Scientist: The target is the CBM20 domain of cyclomaltodextrin glucanotransferase from Thermoanaerobacterium thermosulfurigenes: ILTGNQICVRFVVNNASTVYGENVYLTGNVAELGNWDTSKAIGPMFNQVVYQYPTWYYDVSVPAGTTIQFKFIKKNGNTITWEGGSNHTYTVPSSSTGTVIVNWQQ

The starting design is a minibinder: NDEEEEEGLSEADRALFRYLLSQLRSVLATGGNIKAFMEYFPLAKRSMSVKAAQRAQRRIAEELNEYQQRLQ

Computed backbone of the complex, before any changes:
């Protein structure tokens, strides 16, 4: 909050199927996404209204004009399941809101 | 809990936080219009600090997700 300009970004992940008791969370390489610490991951994400299960979304204010890396995890109690594959990358706009839509990677 | 989520917020932020959660709970309890509530939330966020808005978003997501799971 005391840092520079931030932009609200809607993070959207498709095809993130879950079992009962399990929710999708978001983490990444900036403090606003918990710096890859699963205990600070952002969420639980929404899965209804704007997008519907198995699509999940969540709005986060992140540093404007920066390129961030992020990934999704599923949490069920103390059990954590990481999204597979490479980190997602997004360059945050400098002056307007953003939306980034990706698929859950196996 | 509600008390932990209100810690460190201004009185105005706390009032709107309580109002949002009360409205959500009423909508869920009565089978009301979840879509209308979720369309209102972005407007309410504009009147909150970033911290308060983030806390409200998290609690709303938690309660909606739990409600949805009980329906399954």
């Amino acid at each position: 909050i005391l840092t520079g300009n931030q932009i609200c970004v809607r993070f959207v992940v498709n095809n993130a199927s879950t079992v009962y008791g399990e929710n999708v969370y978001l983490t990444g390489n900036v403090a606003e996404l918990g710096n890859w610490d699963t205990s600070k991951a952002i969420g639980p994400m929404f899965n209804q209204v704007v997008y519907q299960y198995p699509t999940w979304y969540y709005d986060v204010s992140v540093p404007a004009g920066t390129t961030i890396q992020f990934k999704f995890i599923k949490k069920n109690g103390n059990t954590i399941t990481w999204e597979g594959g490479s980190n997602h990358t997004y360059t945050v706009p400098s002056s307007s809101t953003g939306t980034v839509i990706v698929n859950w990677q196996q | 809990n509600d008390e932990e989520e209100e810690e460190g917020l201004s009185e105005a932020d706390r009032a709107l936080f309580r109002y949002l959660l009360s409205q959500l709970r009423s909508v869920l309890a009565t089978g009301g219009n979840i879509k209308a509530f979720m369309e209102y939330f972005p407007l309410a966020k504009r009147s909150m600090s970033v911290k308060a808005a983030q806390r409200a978003q998290r609690r709303i997501a938690e309660e909606l997700n739990e409600y949805q799971q009980r329906l399954q």

Colleague: All structures and effects on binding here are computed, not measured.

Scientist: What's the likely effect of I60V in the binder?

Colleague: Likely a loss in binding. Both side chains rest against the target's F46 from the binder's fourth helix, but valine is a carbon smaller and may cover the ring less fully. The starting sequence remains the working design.

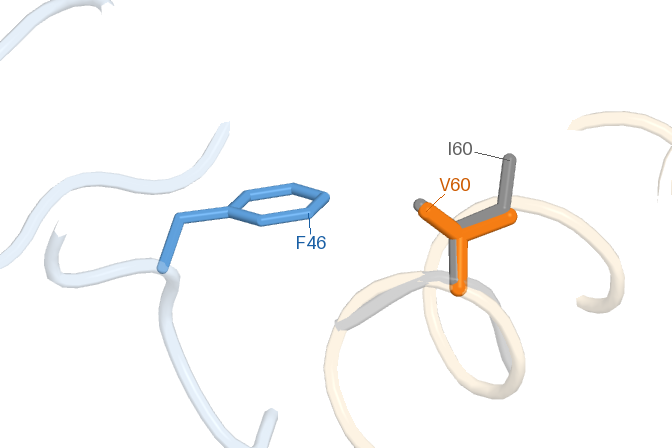
I60V beside target F46, with the old side chain gray, the new one orange and target residues blue. Dashes in these pictures mark polar contacts in a single prediction; the description keeps to bonds found in a majority of the models.

Scientist: What does Q57W do to binding?

Colleague: It sharply weakens predicted binding. Q57, in helix 4, lies against target F46 and Y58 and hydrogen-bonds to the backbone of target D59. With tryptophan, no reliable complex emerges, perhaps because a rigid double ring cannot fit where the slim amide does.

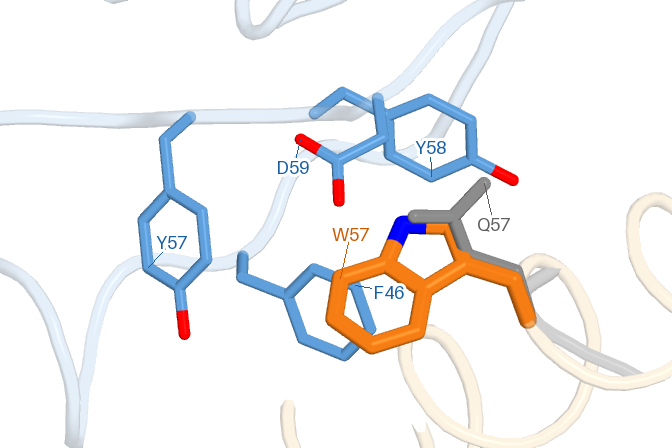
Q57W laid onto the earlier design's pose, with target F46, Y57, Y58 and D59.

Scientist: Does the Q68N/Q69F variant hold on to the target more tightly?

Colleague: Seemingly not; its modelled grip loosens drastically. Late in helix 4, Q68 hydrogen-bonds to target Q48, and Q69 leans on target Y20. Asparagine shortens the reach and phenylalanine removes a polar tip, so either could explain why the variant's placement becomes uncertain.

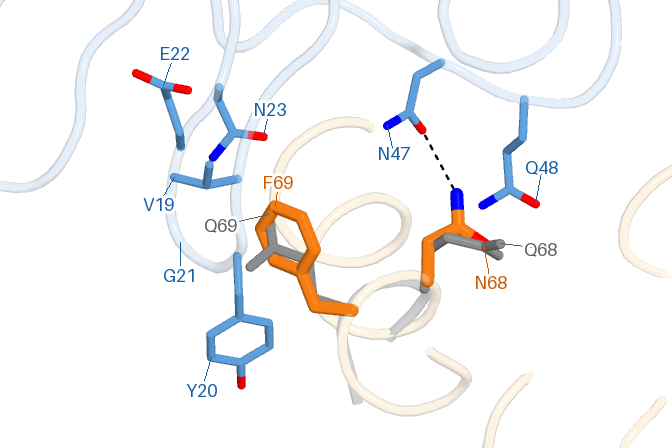
Q68N/Q69F with target V19, Y20, G21, E22, N23, N47 and Q48.

Scientist: How is the thermodynamic favourability of binding affected by E6L/I60V?

Colleague: It is predicted to go down steeply, leaving no dependable binding position. I60V alone costs less, which suggests E6L adds to the damage. Yet E6, in helix 1, has no lasting contact with the target, so the contacts don't say why.

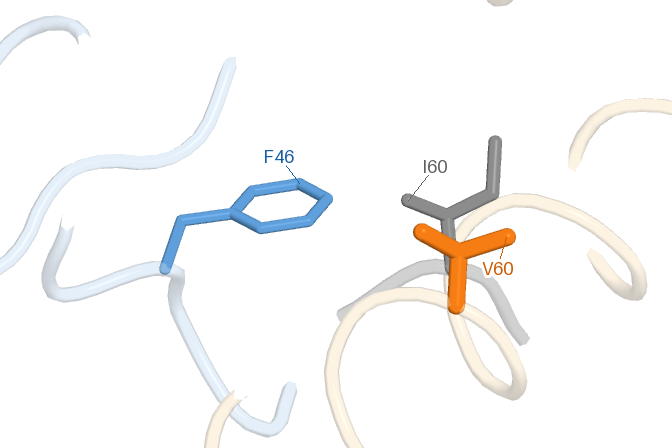
I60V from the E6L/I60V design, beside target F46.

Scientist: What's the likely effect of Q54L/R58I?

Colleague: Likely a large loss in binding, with no convincing complex. In helix 4, Q54 only grazes target Y58, while R58 has a backbone hydrogen bond with it. Isoleucine's branching near the backbone might strain the helix, but the mutations can't be judged separately.

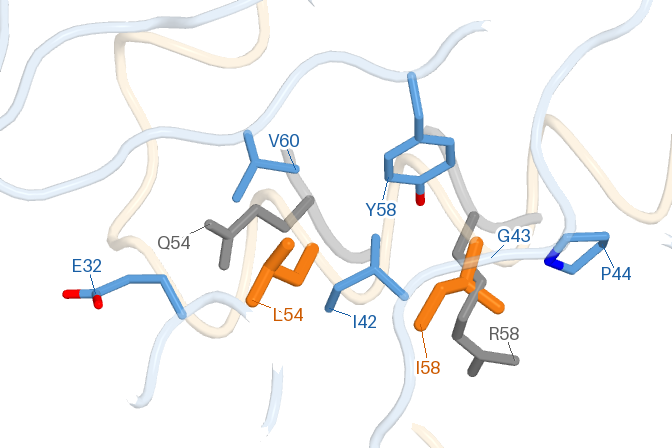
Q54L/R58I with target E32, I42, G43, P44, Y58 and V60.

Scientist: What does M38W do to binding?

Colleague: It greatly weakens computed binding. M38 reaches from helix 3 to target F46 and V49. Flexible methionine can mould itself to that hydrophobic patch, whereas tryptophan may be too bulky, and the variant finds no clear place to sit.

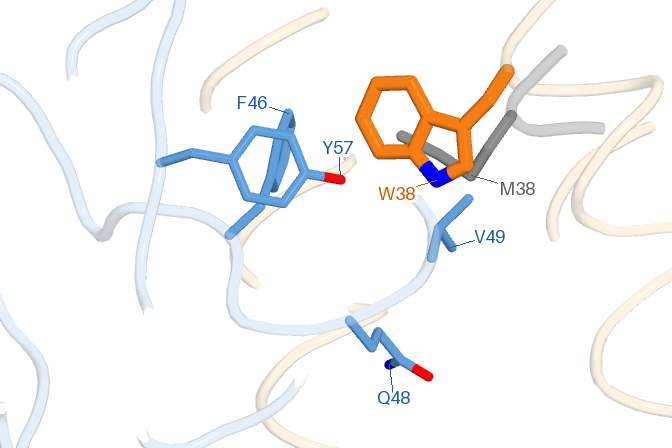
M38W with target F46, Q48, V49 and Y57.

Scientist: Does the E5D variant hold on more tightly?

Colleague: Seemingly yes, in the prediction. Neither acid engages the target steadily from helix 1. Far along the chain, binder Q69 gains contact with target G21 and a hydrogen bond to the backbone of target E22, though the link to this mutation is unclear. E5D becomes the working design.

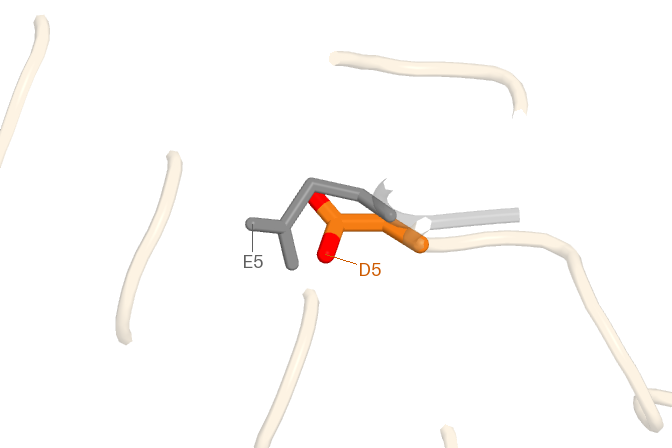
E5D, with no target residue close enough to be drawn.

Scientist: How is the favourability of binding affected by K35P?

Colleague: It goes up in the prediction. Lysine and proline both just brush target V49, so no new contact explains it. Proline is often comfortable near the beginning of a helix and may steady helix 3, which carries M38. The working design is now E5D/K35P.

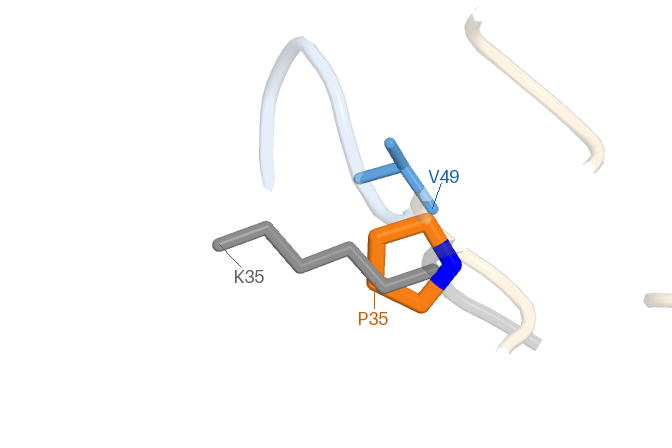
K35P beside target V49.

Scientist: What's the likely effect of I34V/I60V?

Colleague: Likely no real change in binding. Position 34, in helix 3, skims target Q48 and V49 with either side chain, and V60 keeps the contact with target F46. The earlier cost of I60V isn't evident, so it may depend on the surrounding sequence. Neither mutation is kept.

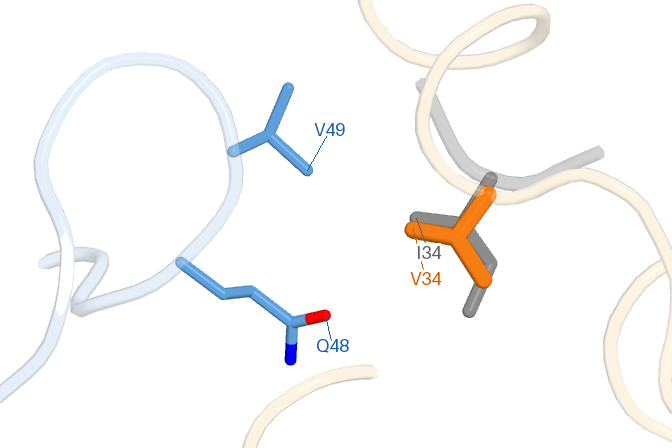
I34V with target Q48 and V49.

Scientist: What does R58M/Q72H do to binding?

Colleague: It is expected to weaken binding severely, and the docking becomes unreliable. Q72, at the binder's tail, has no regular partner on the target. R58's bond to target Y58 is a backbone one, which methionine could in principle keep. Arginine's charge may matter, but Q72H can't be excluded.

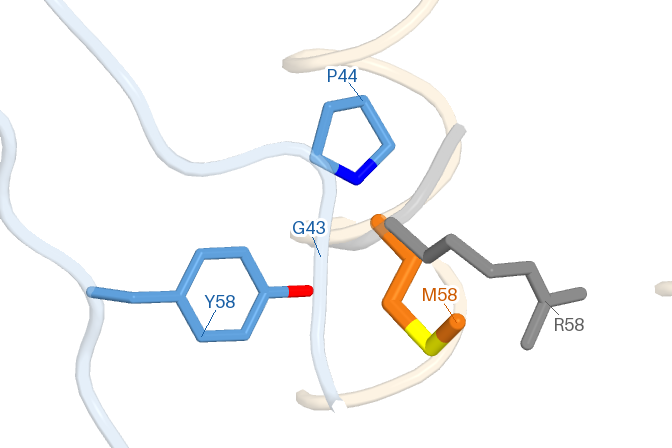
R58M with target G43, P44 and Y58.

Scientist: Does the F41H variant hold on more tightly?

Colleague: Seemingly not; its predicted grip is far looser, with no settled position. F41, in helix 3, makes no consistent contact with the target. It may instead support the binder's own fold, a job the more polar histidine would do poorly.

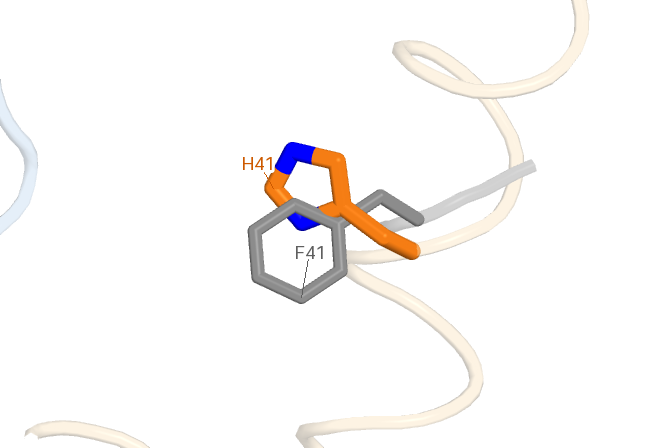
F41H, with no target residue near enough to show.

Scientist: How is the favourability of binding affected by M38W/Q69V?

Colleague: It drops a long way in the prediction, and no trustworthy complex remains. Q69 here touches target Y20 and G21 and hydrogen-bonds to the latter's backbone, which valine's side chain cannot do. But M38W alone is already very damaging, so this says little about Q69V.

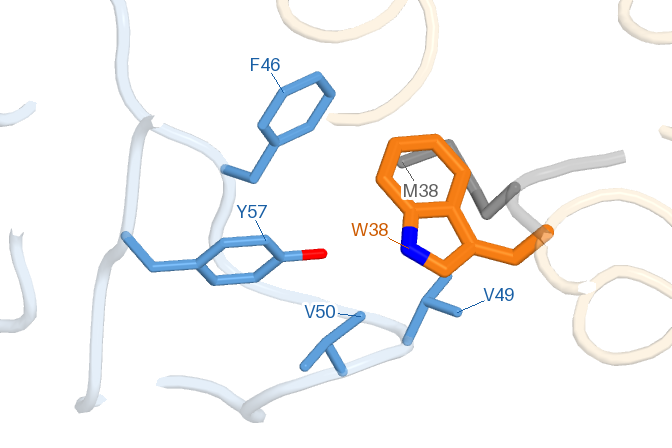
M38W with target F46, V49, V50 and Y57.

Scientist: What's the likely effect of L43R?

Colleague: Likely a major loss in binding, with the binder's placement in doubt. L43 is another helix 3 residue without a steady target partner. Replacing a hydrophobic side chain with a long, charged one may upset packing within the binder.

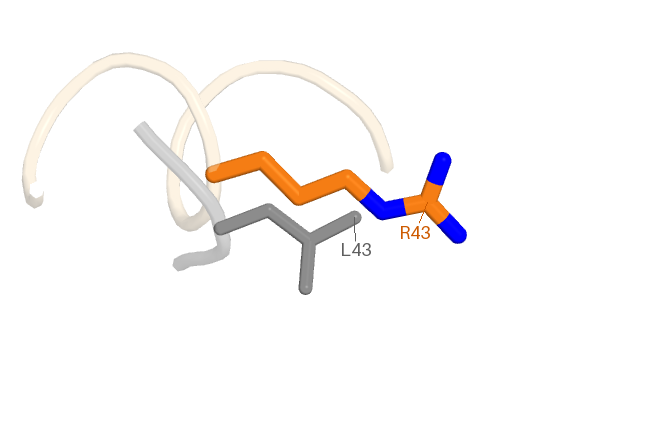
L43R, with no target residue within drawing range.

Scientist: What does A61P do to binding?

Colleague: It weakens modelled binding heavily, leaving no credible arrangement. The small A61 nestles against target P44 and F46. Proline lacks the backbone NH that a helix needs, and in the middle of helix 4 it probably bends the main binding surface.

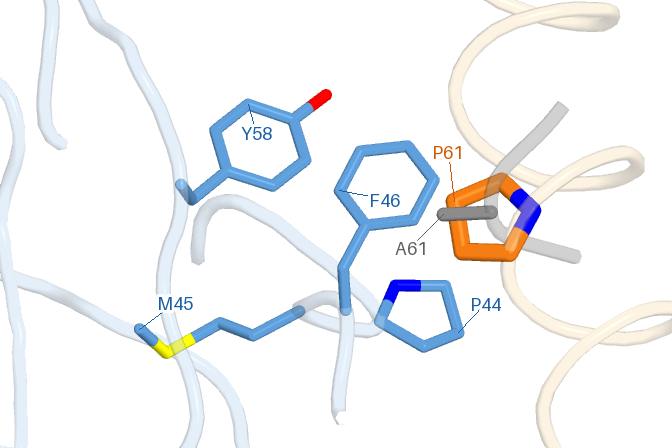
A61P with target P44, M45, F46 and Y58.

Scientist: Does the M38G variant hold on more tightly?

Colleague: Seemingly not; the computed grip slackens greatly and no firm complex forms. Glycine has no side chain to cover target F46 and V49, and it tends to loosen helices. Taken with M38W, this suggests the site wants a medium-sized, adaptable hydrophobic group.

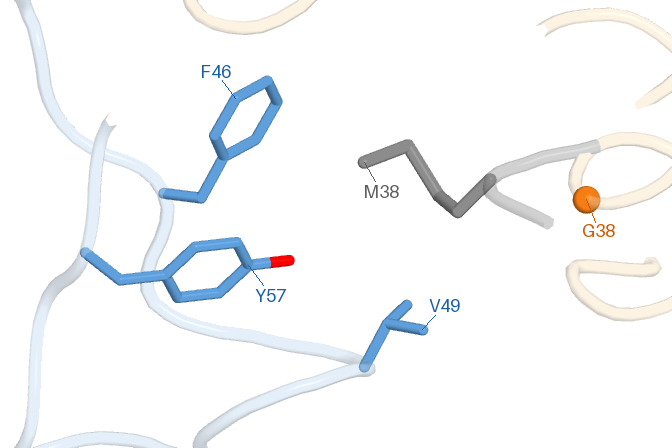
M38G laid onto the earlier design's pose, with target F46, V49 and Y57.

Scientist: How is the favourability of binding affected by P42D/I60V?

Colleague: It is predicted to go up. P42, in helix 3, has no stable target contact, while D42 forms a salt bridge with target R10. V60 still meets target F46, and binder V50 now reaches target S61. These gains come despite like charges lying close: binder D42 to target D59, and binder K45 to target R10. The salt bridge is a plausible cause, though P42D never appears alone. Both mutations join the working design.

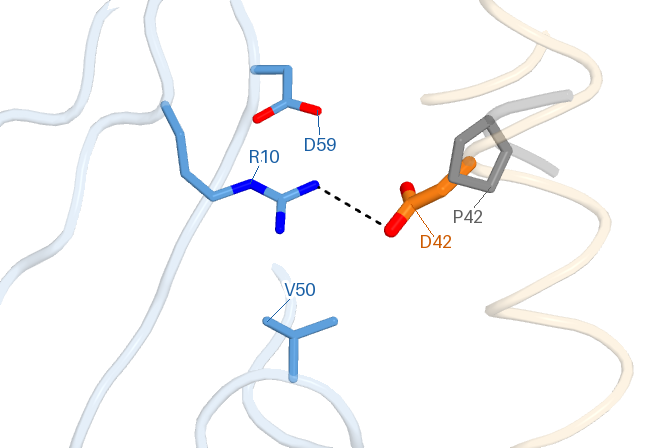
P42D with target R10, V50 and D59.

Scientist: What's the likely effect of Q57R?

Colleague: Likely a steep loss in binding. Q57 fits against target F46, Y58 and D59 and bonds to the backbone of D59. Arginine might seem suited to that acid, yet gives no well-defined complex. As with tryptophan, a larger side chain apparently cannot reproduce glutamine's fit.

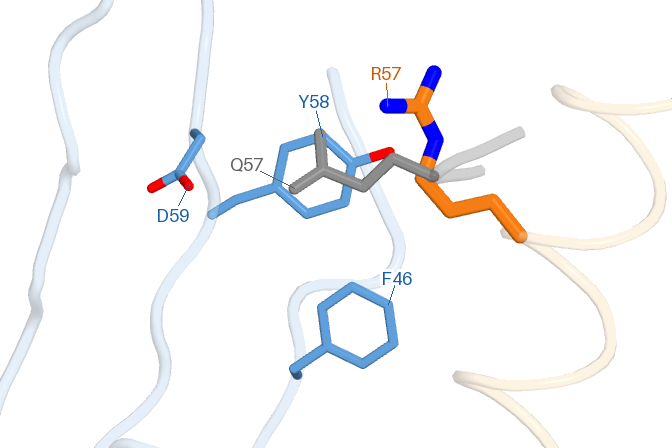
Q57R with target F46, Y58 and D59.

Scientist: What does E62M do to binding?

Colleague: Nothing notable; predicted binding holds steady. Both side chains lie on target P44 from helix 4, so the charge seems dispensable there. Elsewhere, binder Q68 gains a hydrogen bond to target Q48, while binder Q69 loses touch with target Y20. The working design keeps E62.

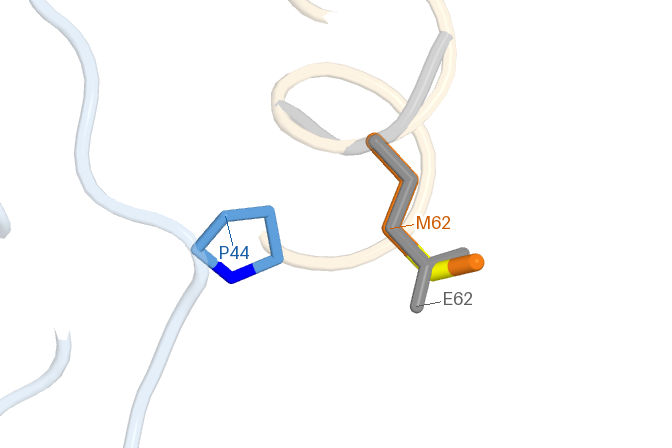
E62M beside target P44.

Scientist: Does the P35W/R58I variant hold on more tightly?

Colleague: Seemingly not; the predicted grip is much weaker and the docking uncertain. P35 scarcely meets target V49, but losing it may unsettle helix 3. R58, with its backbone bond to target Y58, is again replaced alongside another residue, so the blame stays unresolved.

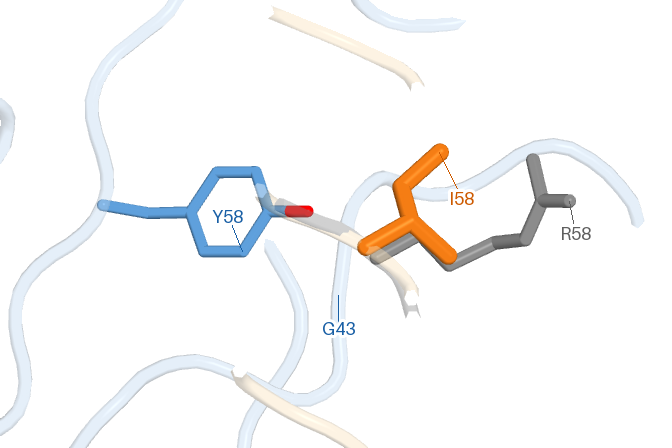
R58I with target G43 and Y58.

Scientist: Which design comes out best overall?

Colleague: E5D/K35P/P42D/I60V, which has a confidently modelled interface and is predicted to bind far better than the start: NDEEDEEGLSEADRALFRYLLSQLRSVLATGGNIPAFMEYFDLAKRSMSVKAAQRAQRRVAEELNEYQQRLQ

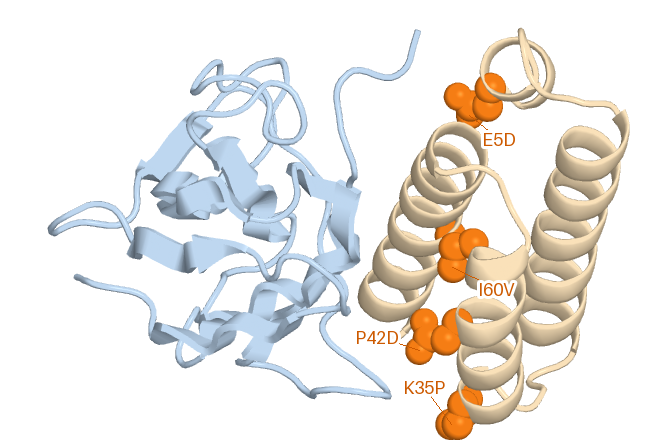
The final complex, with the target pale blue, the binder pale orange and side chains that differ from the start as orange spheres.

Scientist: So what does this target want from a binder?

Colleague: The predictions favor close hydrophobic cover for target F46, supplied by binder M38, V60, A61 and L64, with Q57 alongside. They prefer methionine at 38, glutamine at 57 and the small, helix-friendly alanine at 61. Valine can serve at 60, but shows no benefit alone. Position 62 accepts glutamate or methionine against target P44.

Around that patch, the best design pairs binder D42 with target R10 and binder K45 with target D59. Binder N65 hydrogen-bonds to target N23 and the M45 backbone, binder Q68 bonds to target N47, and binder Q69 rests on target Y20. Aspartate at 5 and proline at 35 are favored too, apparently indirectly.

In the binder, the predictions argue against extra bulk at 38 or 57, glycine at 38, proline in the middle of helix 4, and polar replacements for F41 or L43. R58, Q68 and Q69 are safest kept, although the evidence for them comes only from paired mutations.